The target was the flagellar protein FliJ from a Gammaproteobacteria bacterium, a largely helical component of the machinery that exports flagellar building blocks. The site ran along its helices, where aromatic and leucine side chains lay among arginines, glutamates and glutamines.

Target sequence: MKKSSRIQPLKNLASRHEQQAARVLGQSQTQLGQQQGRLQELFSYREEYQQRFYRHAKNGIDGAQLQAYQSFIQQLDEAIRQQRRQVDQSAQTCHTVTAQWREKHIRTQVLDKTIQRLQVNEERQAEKIQQREIDDRAGKRHYSTLE

Starting design, a 68-residue minibinder: MTLEEKKALLAELKRQKQELADKLAAVKEESRRTGEPMNNKKMDLILKIYKLQIEIMWTTEEVKAMEQ

Predicted starting complex, target first:
Amino acid sequence: MKKSSRIQPLKNLASRHEQQAARVLGQSQTQLGQQQGRLQELFSYREEYQQRFYRHAKNGIDGAQLQAYQSFIQQLDEAIRQQRRQVDQSAQTCHTVTAQWREKHIRTQVLDKTIQRLQVNEERQAEKIQQREIDDRAGKRHYSTLE
Amino acid sequence: MTLEEKKALLAELKRQKQELADKLAAVKEESRRTGEPMNNKKMDLILKIYKLQIEIMWTTEEVKAMEQ
Repeated sequence: MKKSSRIQPLKNLASRHEQQAARVLGQSQTQLGQQQGRLQELFSYREEYQQRFYRHAKNGIDGAQLQAYQSFIQQLDEAIRQQRRQVDQSAQTCHTVTAQWREKHIRTQVLDKTIQRLQVNEERQAEKIQQREIDDRAGKRHYSTLE
Repeated sequence: MTLEEKKALLAELKRQKQELADKLAAVKEESRRTGEPMNNKKMDLILKIYKLQIEIMWTTEEVKAMEQ
């Protein structure tokens, strides 16, 4: 059995582990994107509310309207702070999973390159053996001592 | 849109907000009982409530302006 064939199952296992890590990475990237989208929605709501409030307030507002505005902005700011924590946690998870995938990817690449080197060497050795057999048929033989 | 139509819209927006608020309270109570942290479902409800609160505020001001 060729050396390259003996290593192939190790490469197949490493590739399977890399594919599993790639799926986890994809899931983490999707989660991060969803959390970032929610944060952008909160920023958009805050901006819309603030602009509409200022437009309304140019003609004067009473204290109850000001207090309601301040209370809602405080609620939005707290929600933004909470959502930023979720984005940070999702980003950290994505970073960790990316590093894990990279390790699996590198292992797969190392095994693949090792197999490629062995296959080239095995082809060269097969050529040398074939050429030697051709030379032997052309009359390059040793005499036998009997006796 | 007539004043009566605006008042009807305001009432419907308030009903929808209360329905979502009740749903959020139920999810929070279940989360408190089980110790489960804030999740995507809770945040999606919170975002919908904020959107309704903004619409209610503006519709209320429109009704007040039409009554004067």

The binder met the site with its second helix. At one end, binder N40 and D44 engaged target R38; in the middle, binder L47, Y50 and I54 covered target L42, Y45 and F72; at the other end, binder W58 and E61 reached target H56. All structures and binding outcomes described here were computed predictions, and none was measured.

## Trial 1: position 58

The first substitution was W to S at position 58, where the binder's tryptophan had rested against target R52, F53 and H56. With serine, the binder was predicted to bind the target more tightly than the starting design, and this variant became the current lead.

Serine only grazed target R52, but other contacts rearranged. Among them, binder E61 gained a salt bridge to target R52 and binder Q53 reached target Y49, while binder I54 left target Y45. The bulky ring may have kept the helix from settling well.

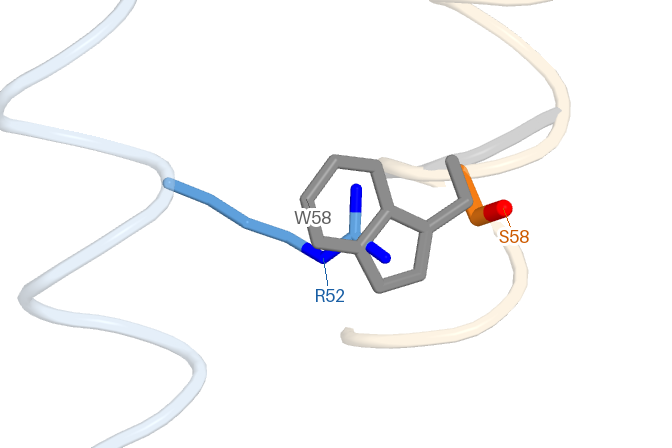
W to S at position 58, with the old binder laid onto the new pose, the old side chain in gray, the new one in orange and target R52 in blue. The close-ups each come from a single predicted structure, whose polar contacts are dashed; the discussion ignores those that don't recur across predictions.

## Trial 2: position 44

D to L at position 44 replaced a binder aspartate that formed a salt bridge with target R38. My read of the prediction was a probable loss in affinity, and the current lead stood.

Leucine still lay against target R38, but binder N40 stopped packing against that arginine. A hydrocarbon side chain cannot accept hydrogen bonds from a guanidinium group, which likely accounted for the loss.

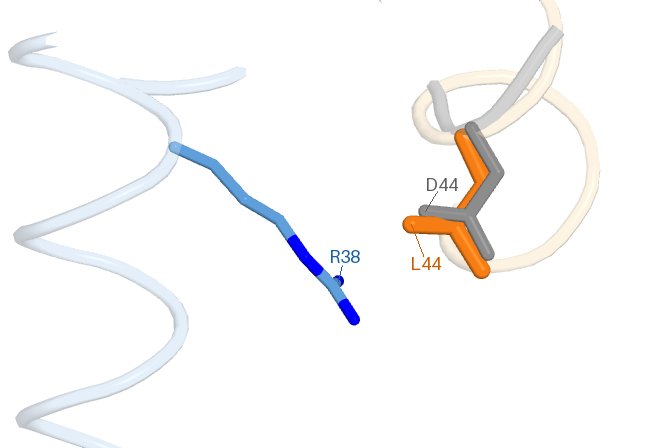
D to L at position 44, shown with target R38.

## Trial 3: position 57

M to W at position 57 changed a binder methionine that lay against target Y49 and R52. Compared with the current lead, the variant's predicted binding was judged worse, and it was dropped.

Tryptophan kept both partners and added target F53 and H56, but the pose shifted. Further along the helix, binder N40 and L47 lost their packing with target R38. Making room for the ring may have cost more elsewhere than it gained locally.

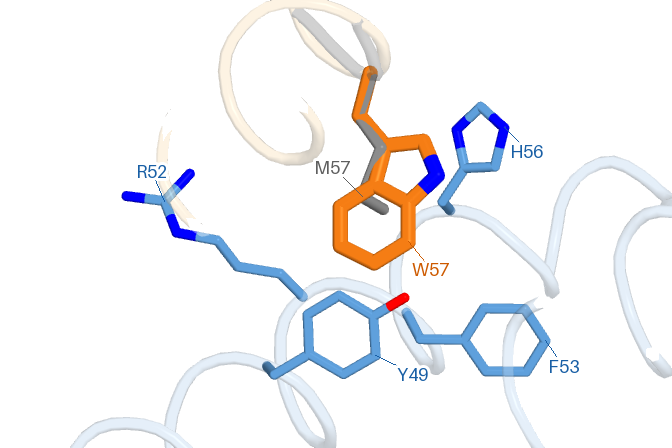
M to W at position 57, with the old binder laid onto the new pose, beside target Y49, R52, F53 and H56.

## Trial 4: position 40

N to W at position 40 removed a binder asparagine that hydrogen-bonded to target Q35 and R38. The substitution was predicted to leave the binder holding the target far less tightly, so asparagine stayed.

The variant could not be placed reliably on the target, leaving its contacts unknown. Plausibly, the large ring could neither fit this polar spot nor replace the amide's hydrogen bonds.

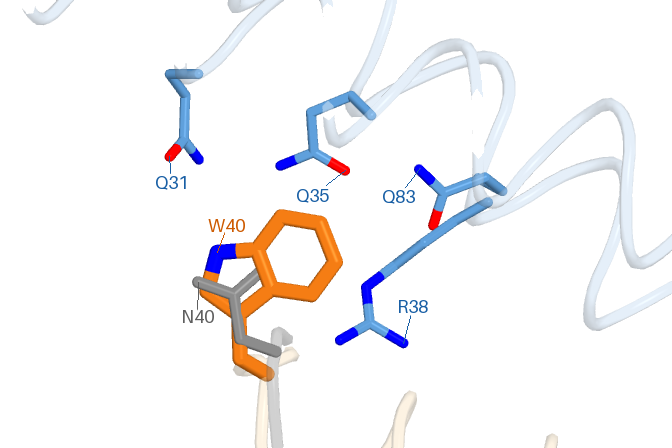
N to W at position 40, shown with target Q31, Q35, R38 and Q83.

## Trial 5: position 57

M to I at position 57 again replaced the methionine touching target Y49 and R52. With this change made, binding was expected to be poorer, and methionine was retained.

Isoleucine touched the same two residues, although binder K51 lost contact with target Y45. Taken with the tryptophan result, this suggested that a flexible, unbranched chain fitted here better than a branched or bulky one.

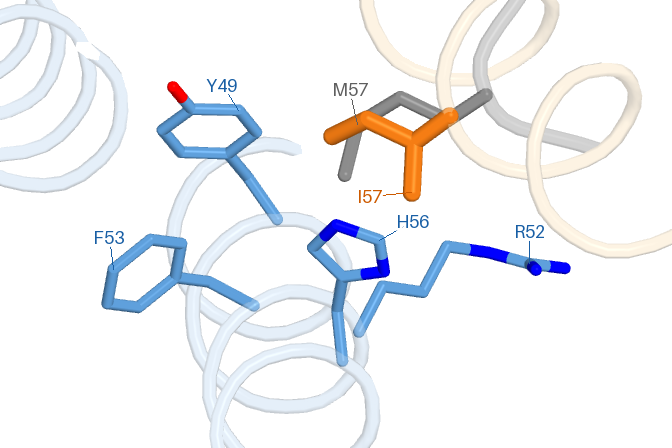
M to I at position 57, shown with target Y49, R52, F53 and H56.

## Trial 6: position 58

S to L at position 58 replaced the serine that just brushed target R52. With leucine, the modelled binder appeared to bind far less tightly, and serine stayed.

No dependable pose emerged, so contacts could not explain the result. A small polar residue seemed to suit this position, though size alone was an incomplete explanation, since the larger tryptophan had allowed a defined pose.

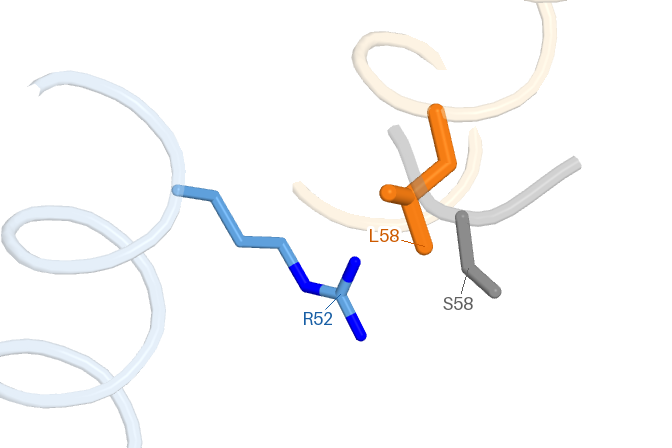
S to L at position 58, shown with target R52.

## Trial 7: position 61

E to F at position 61 replaced a binder glutamate that formed a salt bridge with target R52 and both touched and hydrogen-bonded to target H56. I read the prediction as a large gain in affinity, and the variant became the current lead.

Phenylalanine nestled among target F53, H56, I61 and Q65. Binder I54 picked up target Y45 and R52, and binder Y50 gained target A79 while losing its hydrogen bonds to the target backbone. This partly hydrophobic patch probably accommodated a neutral side chain more readily than a carboxylate, which is costly to shield from water.

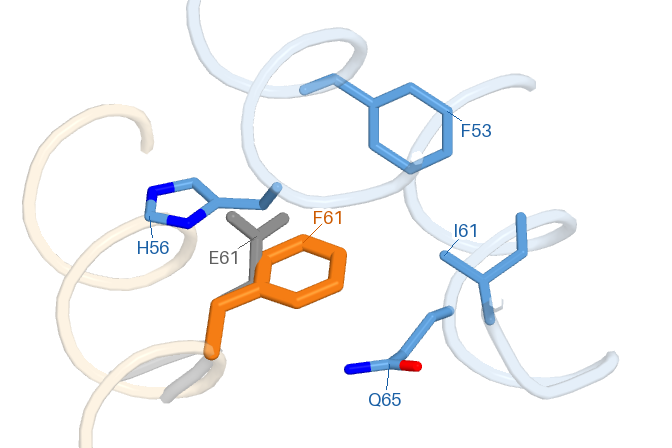
E to F at position 61, with the old binder laid onto the new pose, beside target F53, H56, I61 and Q65.

## Trial 8: position 46

I to K at position 46 changed a binder isoleucine with no lasting target contact. Set against the current lead, the variant's computed binding was judged better, and lysine was carried forward.

Lysine hydrogen-bonded to target Q82. Binder N39 also reached target Q86, and binder M43 added target L42 and A79. The long, amine-tipped chain likely spanned a gap that isoleucine could not, helping to seat this end of the helix.

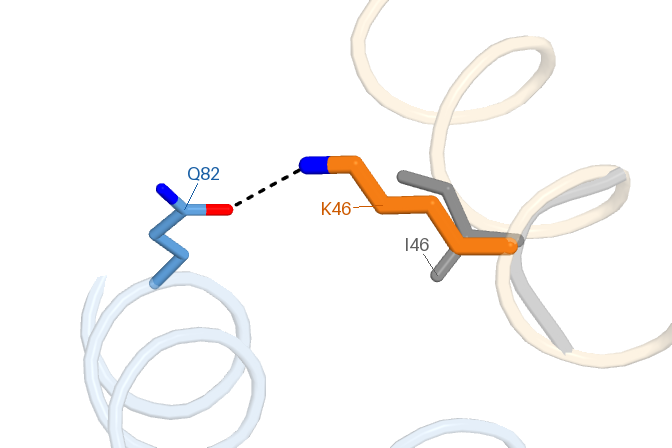
I to K at position 46, shown with target Q82.

## Trial 9: position 39

N to E at position 39 altered a binder asparagine resting against target Q86. According to the prediction, this probably left the binder holding on about as tightly, and the current lead was unchanged.

Glutamate made only glancing contact with target Q86, suggesting that this peripheral interaction contributed little.

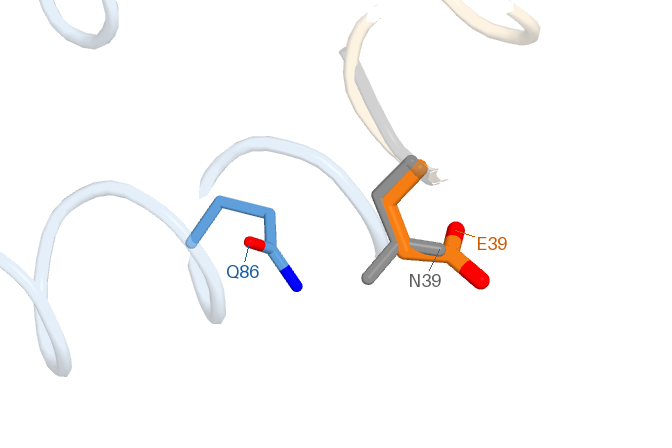
N to E at position 39, shown with target Q86.

## Trial 10: position 55

E to R at position 55 reversed the charge of a binder glutamate that paired with target R52 but also sat near the negatively charged target E48. With the reversal made, binding was expected to be comparable, and glutamate stayed.

Arginine found no consistent partner. Losing an attraction and a repulsion together may have left the balance unchanged.

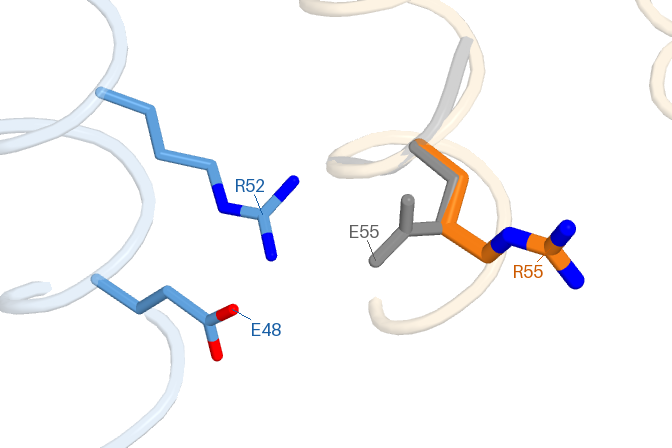
E to R at position 55, shown with target E48 and R52.

## Trial 11: position 63

V to I at position 63 enlarged a binder valine that had no regular contact with the target. With isoleucine, the modelled binder appeared to bind about as tightly, and the substitution was not kept.

Isoleucine also stayed clear of the target, so its extra carbon presumably had nothing to cover.

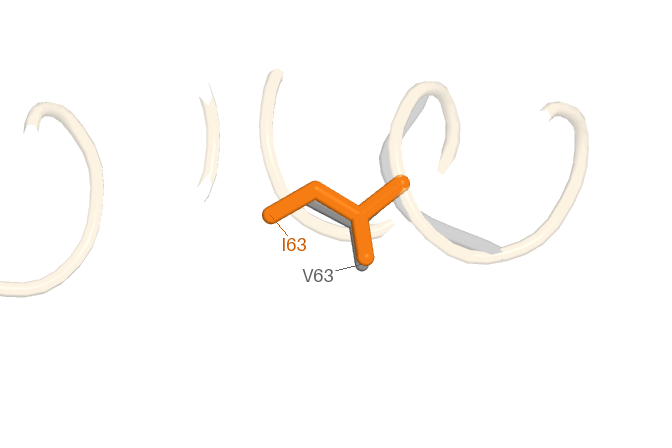
V to I at position 63, with no target residue close enough to be drawn.

## Trial 12: position 8

A to E at position 8 changed an alanine in the binder's first helix, outside the interface. My read was no real difference in predicted affinity, so alanine remained.

Glutamate did not engage the target either, and its charge was probably accommodated by water.

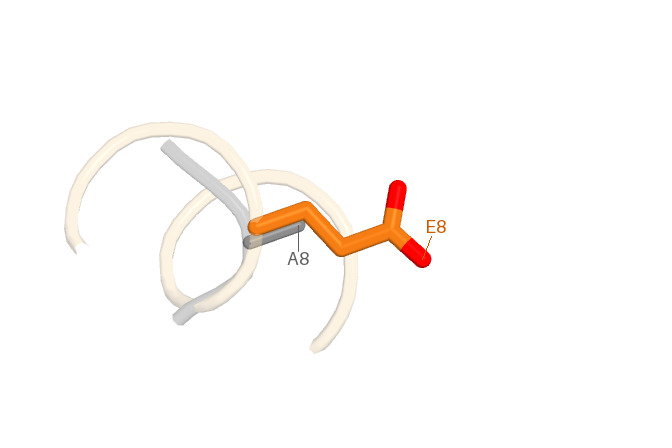
A to E at position 8, with no target residue near enough to show.

## Trial 13: position 55

E to K at position 55 again replaced the glutamate attracted to target R52 and repelled by target E48. Weighed against the current lead, the variant's predicted binding was judged equivalent, and it was set aside.

Like arginine, lysine made no persistent contact, consistent with the glutamate's two interactions roughly cancelling.

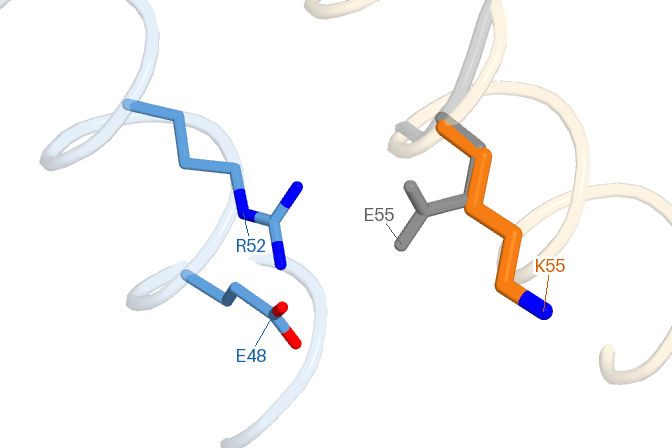
E to K at position 55, shown with target E48 and R52.

## Trial 14: position 58

S to T at position 58 added a methyl group to the serine, which in the current lead hydrogen-bonded to target H56. This probably left the modelled binder holding the target about as tightly, and serine was retained.

Threonine hydrogen-bonded to target R52 instead. A small hydroxyl-bearing side chain apparently served equally well with either partner.

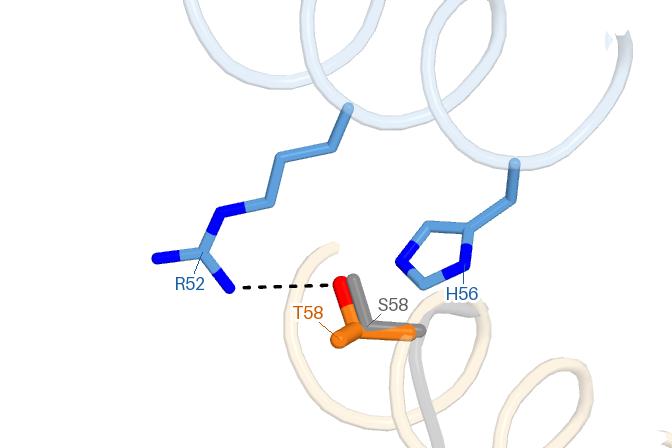
S to T at position 58, shown with target R52 and H56.

## Trial 15: position 51

K to Y at position 51 replaced a binder lysine lying against target Y45. With tyrosine in place, binding was predicted to be comparable, and the current lead stood.

The new ring also leaned on target Y45, seemingly offering no more than the hydrocarbon stretch of lysine had.

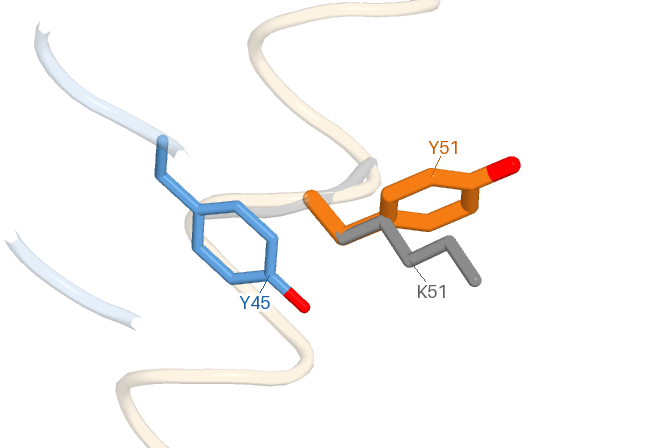
K to Y at position 51, shown with target Y45.

## Trial 16: position 36

E to D at position 36 shortened a glutamate in a binder loop that had no stable target contact. With aspartate, the binder was computed to bind about as tightly, and glutamate stayed.

Aspartate kept the charge and likewise lacked a target partner, which probably explained the tolerance.

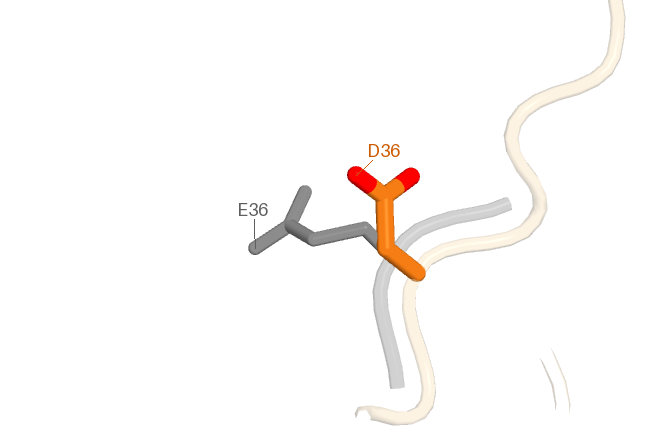
E to D at position 36, with no target residue close enough to appear.

## Trial 17: position 44

D to N at position 44 neutralized the aspartate paired with target R38. I read the prediction as no real difference in affinity, and aspartate was kept.

Asparagine replaced the salt bridge with a hydrogen bond to the same arginine. Given that leucine had fared worse, a polar partner for target R38 seemed to matter more than a full charge.

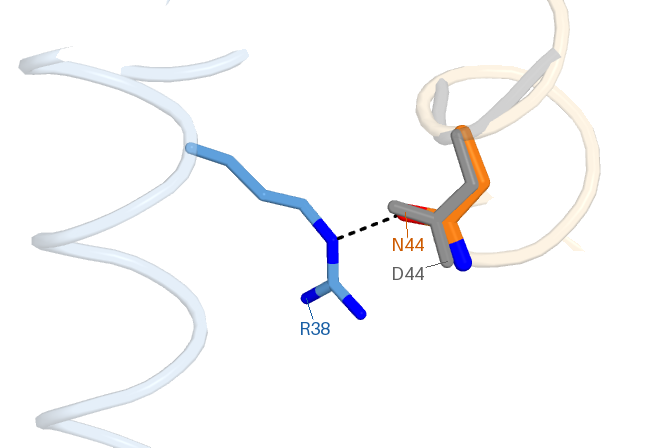
D to N at position 44, shown with target R38.

## Trial 18: position 61

F to Q at position 61 replaced the binder ring seated among target F53, H56, I61 and Q65. Compared with the current lead, the variant's computed binding was judged equivalent, and phenylalanine remained.

Glutamine lay against target H56 and hydrogen-bonded to target Q65, while binder M57 also reached target H56. These contacts may have made up for the missing ring. The gain in trial 7 could therefore have owed much to removing the negative charge.

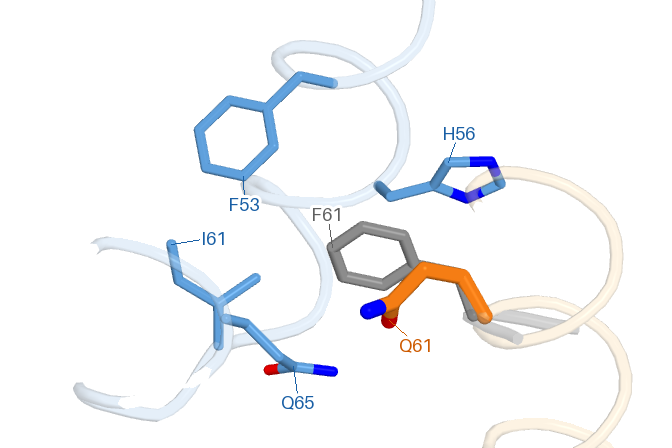
F to Q at position 61, shown with target F53, H56, I61 and Q65.

## Trial 19: position 51

K to H at position 51 again changed the lysine beside target Y45. The substitution was predicted to leave the binder holding the target about as tightly, and it was not adopted.

Histidine preserved the contact, as tyrosine had, suggesting that target Y45 accepted quite different neighbors here.

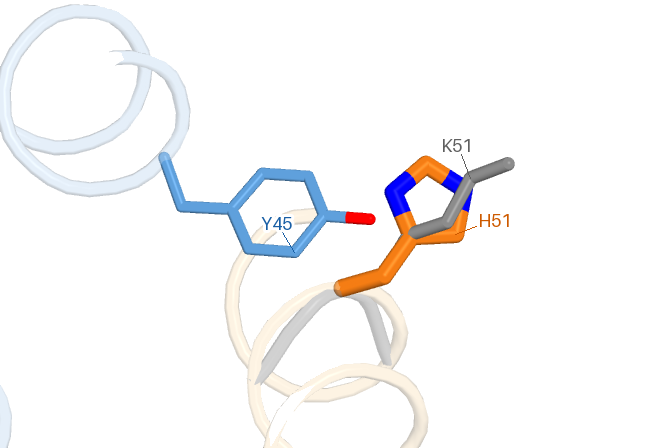
K to H at position 51, shown with target Y45.

## The resulting design

The best design overall came from trial 8 and carried W to S at position 58, E to F at position 61 and I to K at position 46. Its predicted binding was far better than that of the starting design, and its interface was modelled with confidence.

Final sequence: MTLEEKKALLAELKRQKQELADKLAAVKEESRRTGEPMNNKKMDLKLKIYKLQIEIMSTTFEVKAMEQ

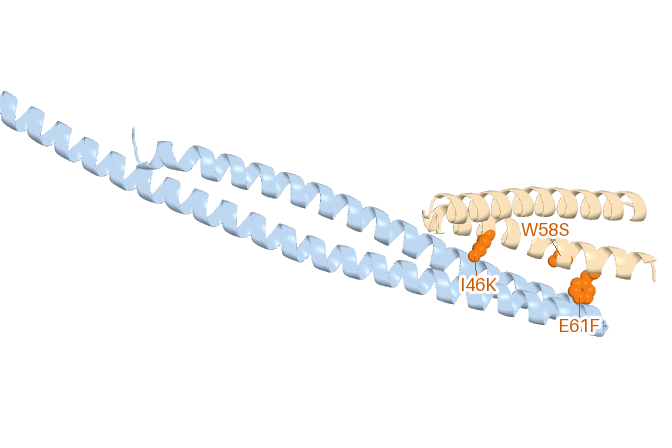
The whole final complex, with the target in pale blue, the binder in pale orange and side chains that differ from the start as orange spheres.

## What the predictions favored

The predictions favored a helix with a hydrophobic middle flanked by polar contacts. Binder M43, L47, Y50 and I54 covered the target surface around L42, Y45, Y49, F72, L76 and A79. These binder positions were never substituted, so their importance was inferred from contacts alone.

At one end, the favored binder residues were hydrogen-bonding ones: asparagine at 40 for target Q35 and R38, aspartate or asparagine at 44 for target R38, and lysine at 46 for target Q82. At the other end, facing target R52, F53, H56 and Q65, they were a flexible methionine at 57, a small serine or threonine at 58, and a neutral phenylalanine or glutamine at 61. Binder positions 8, 36, 39, 51, 55 and 63 tolerated the substitutions tried without benefiting from them.

The choices to avoid in the binder, by these predictions, were tryptophan at 40 and leucine at 58 above all, along with glutamate at 61, leucine at 44, tryptophan or isoleucine at 57, and tryptophan at 58.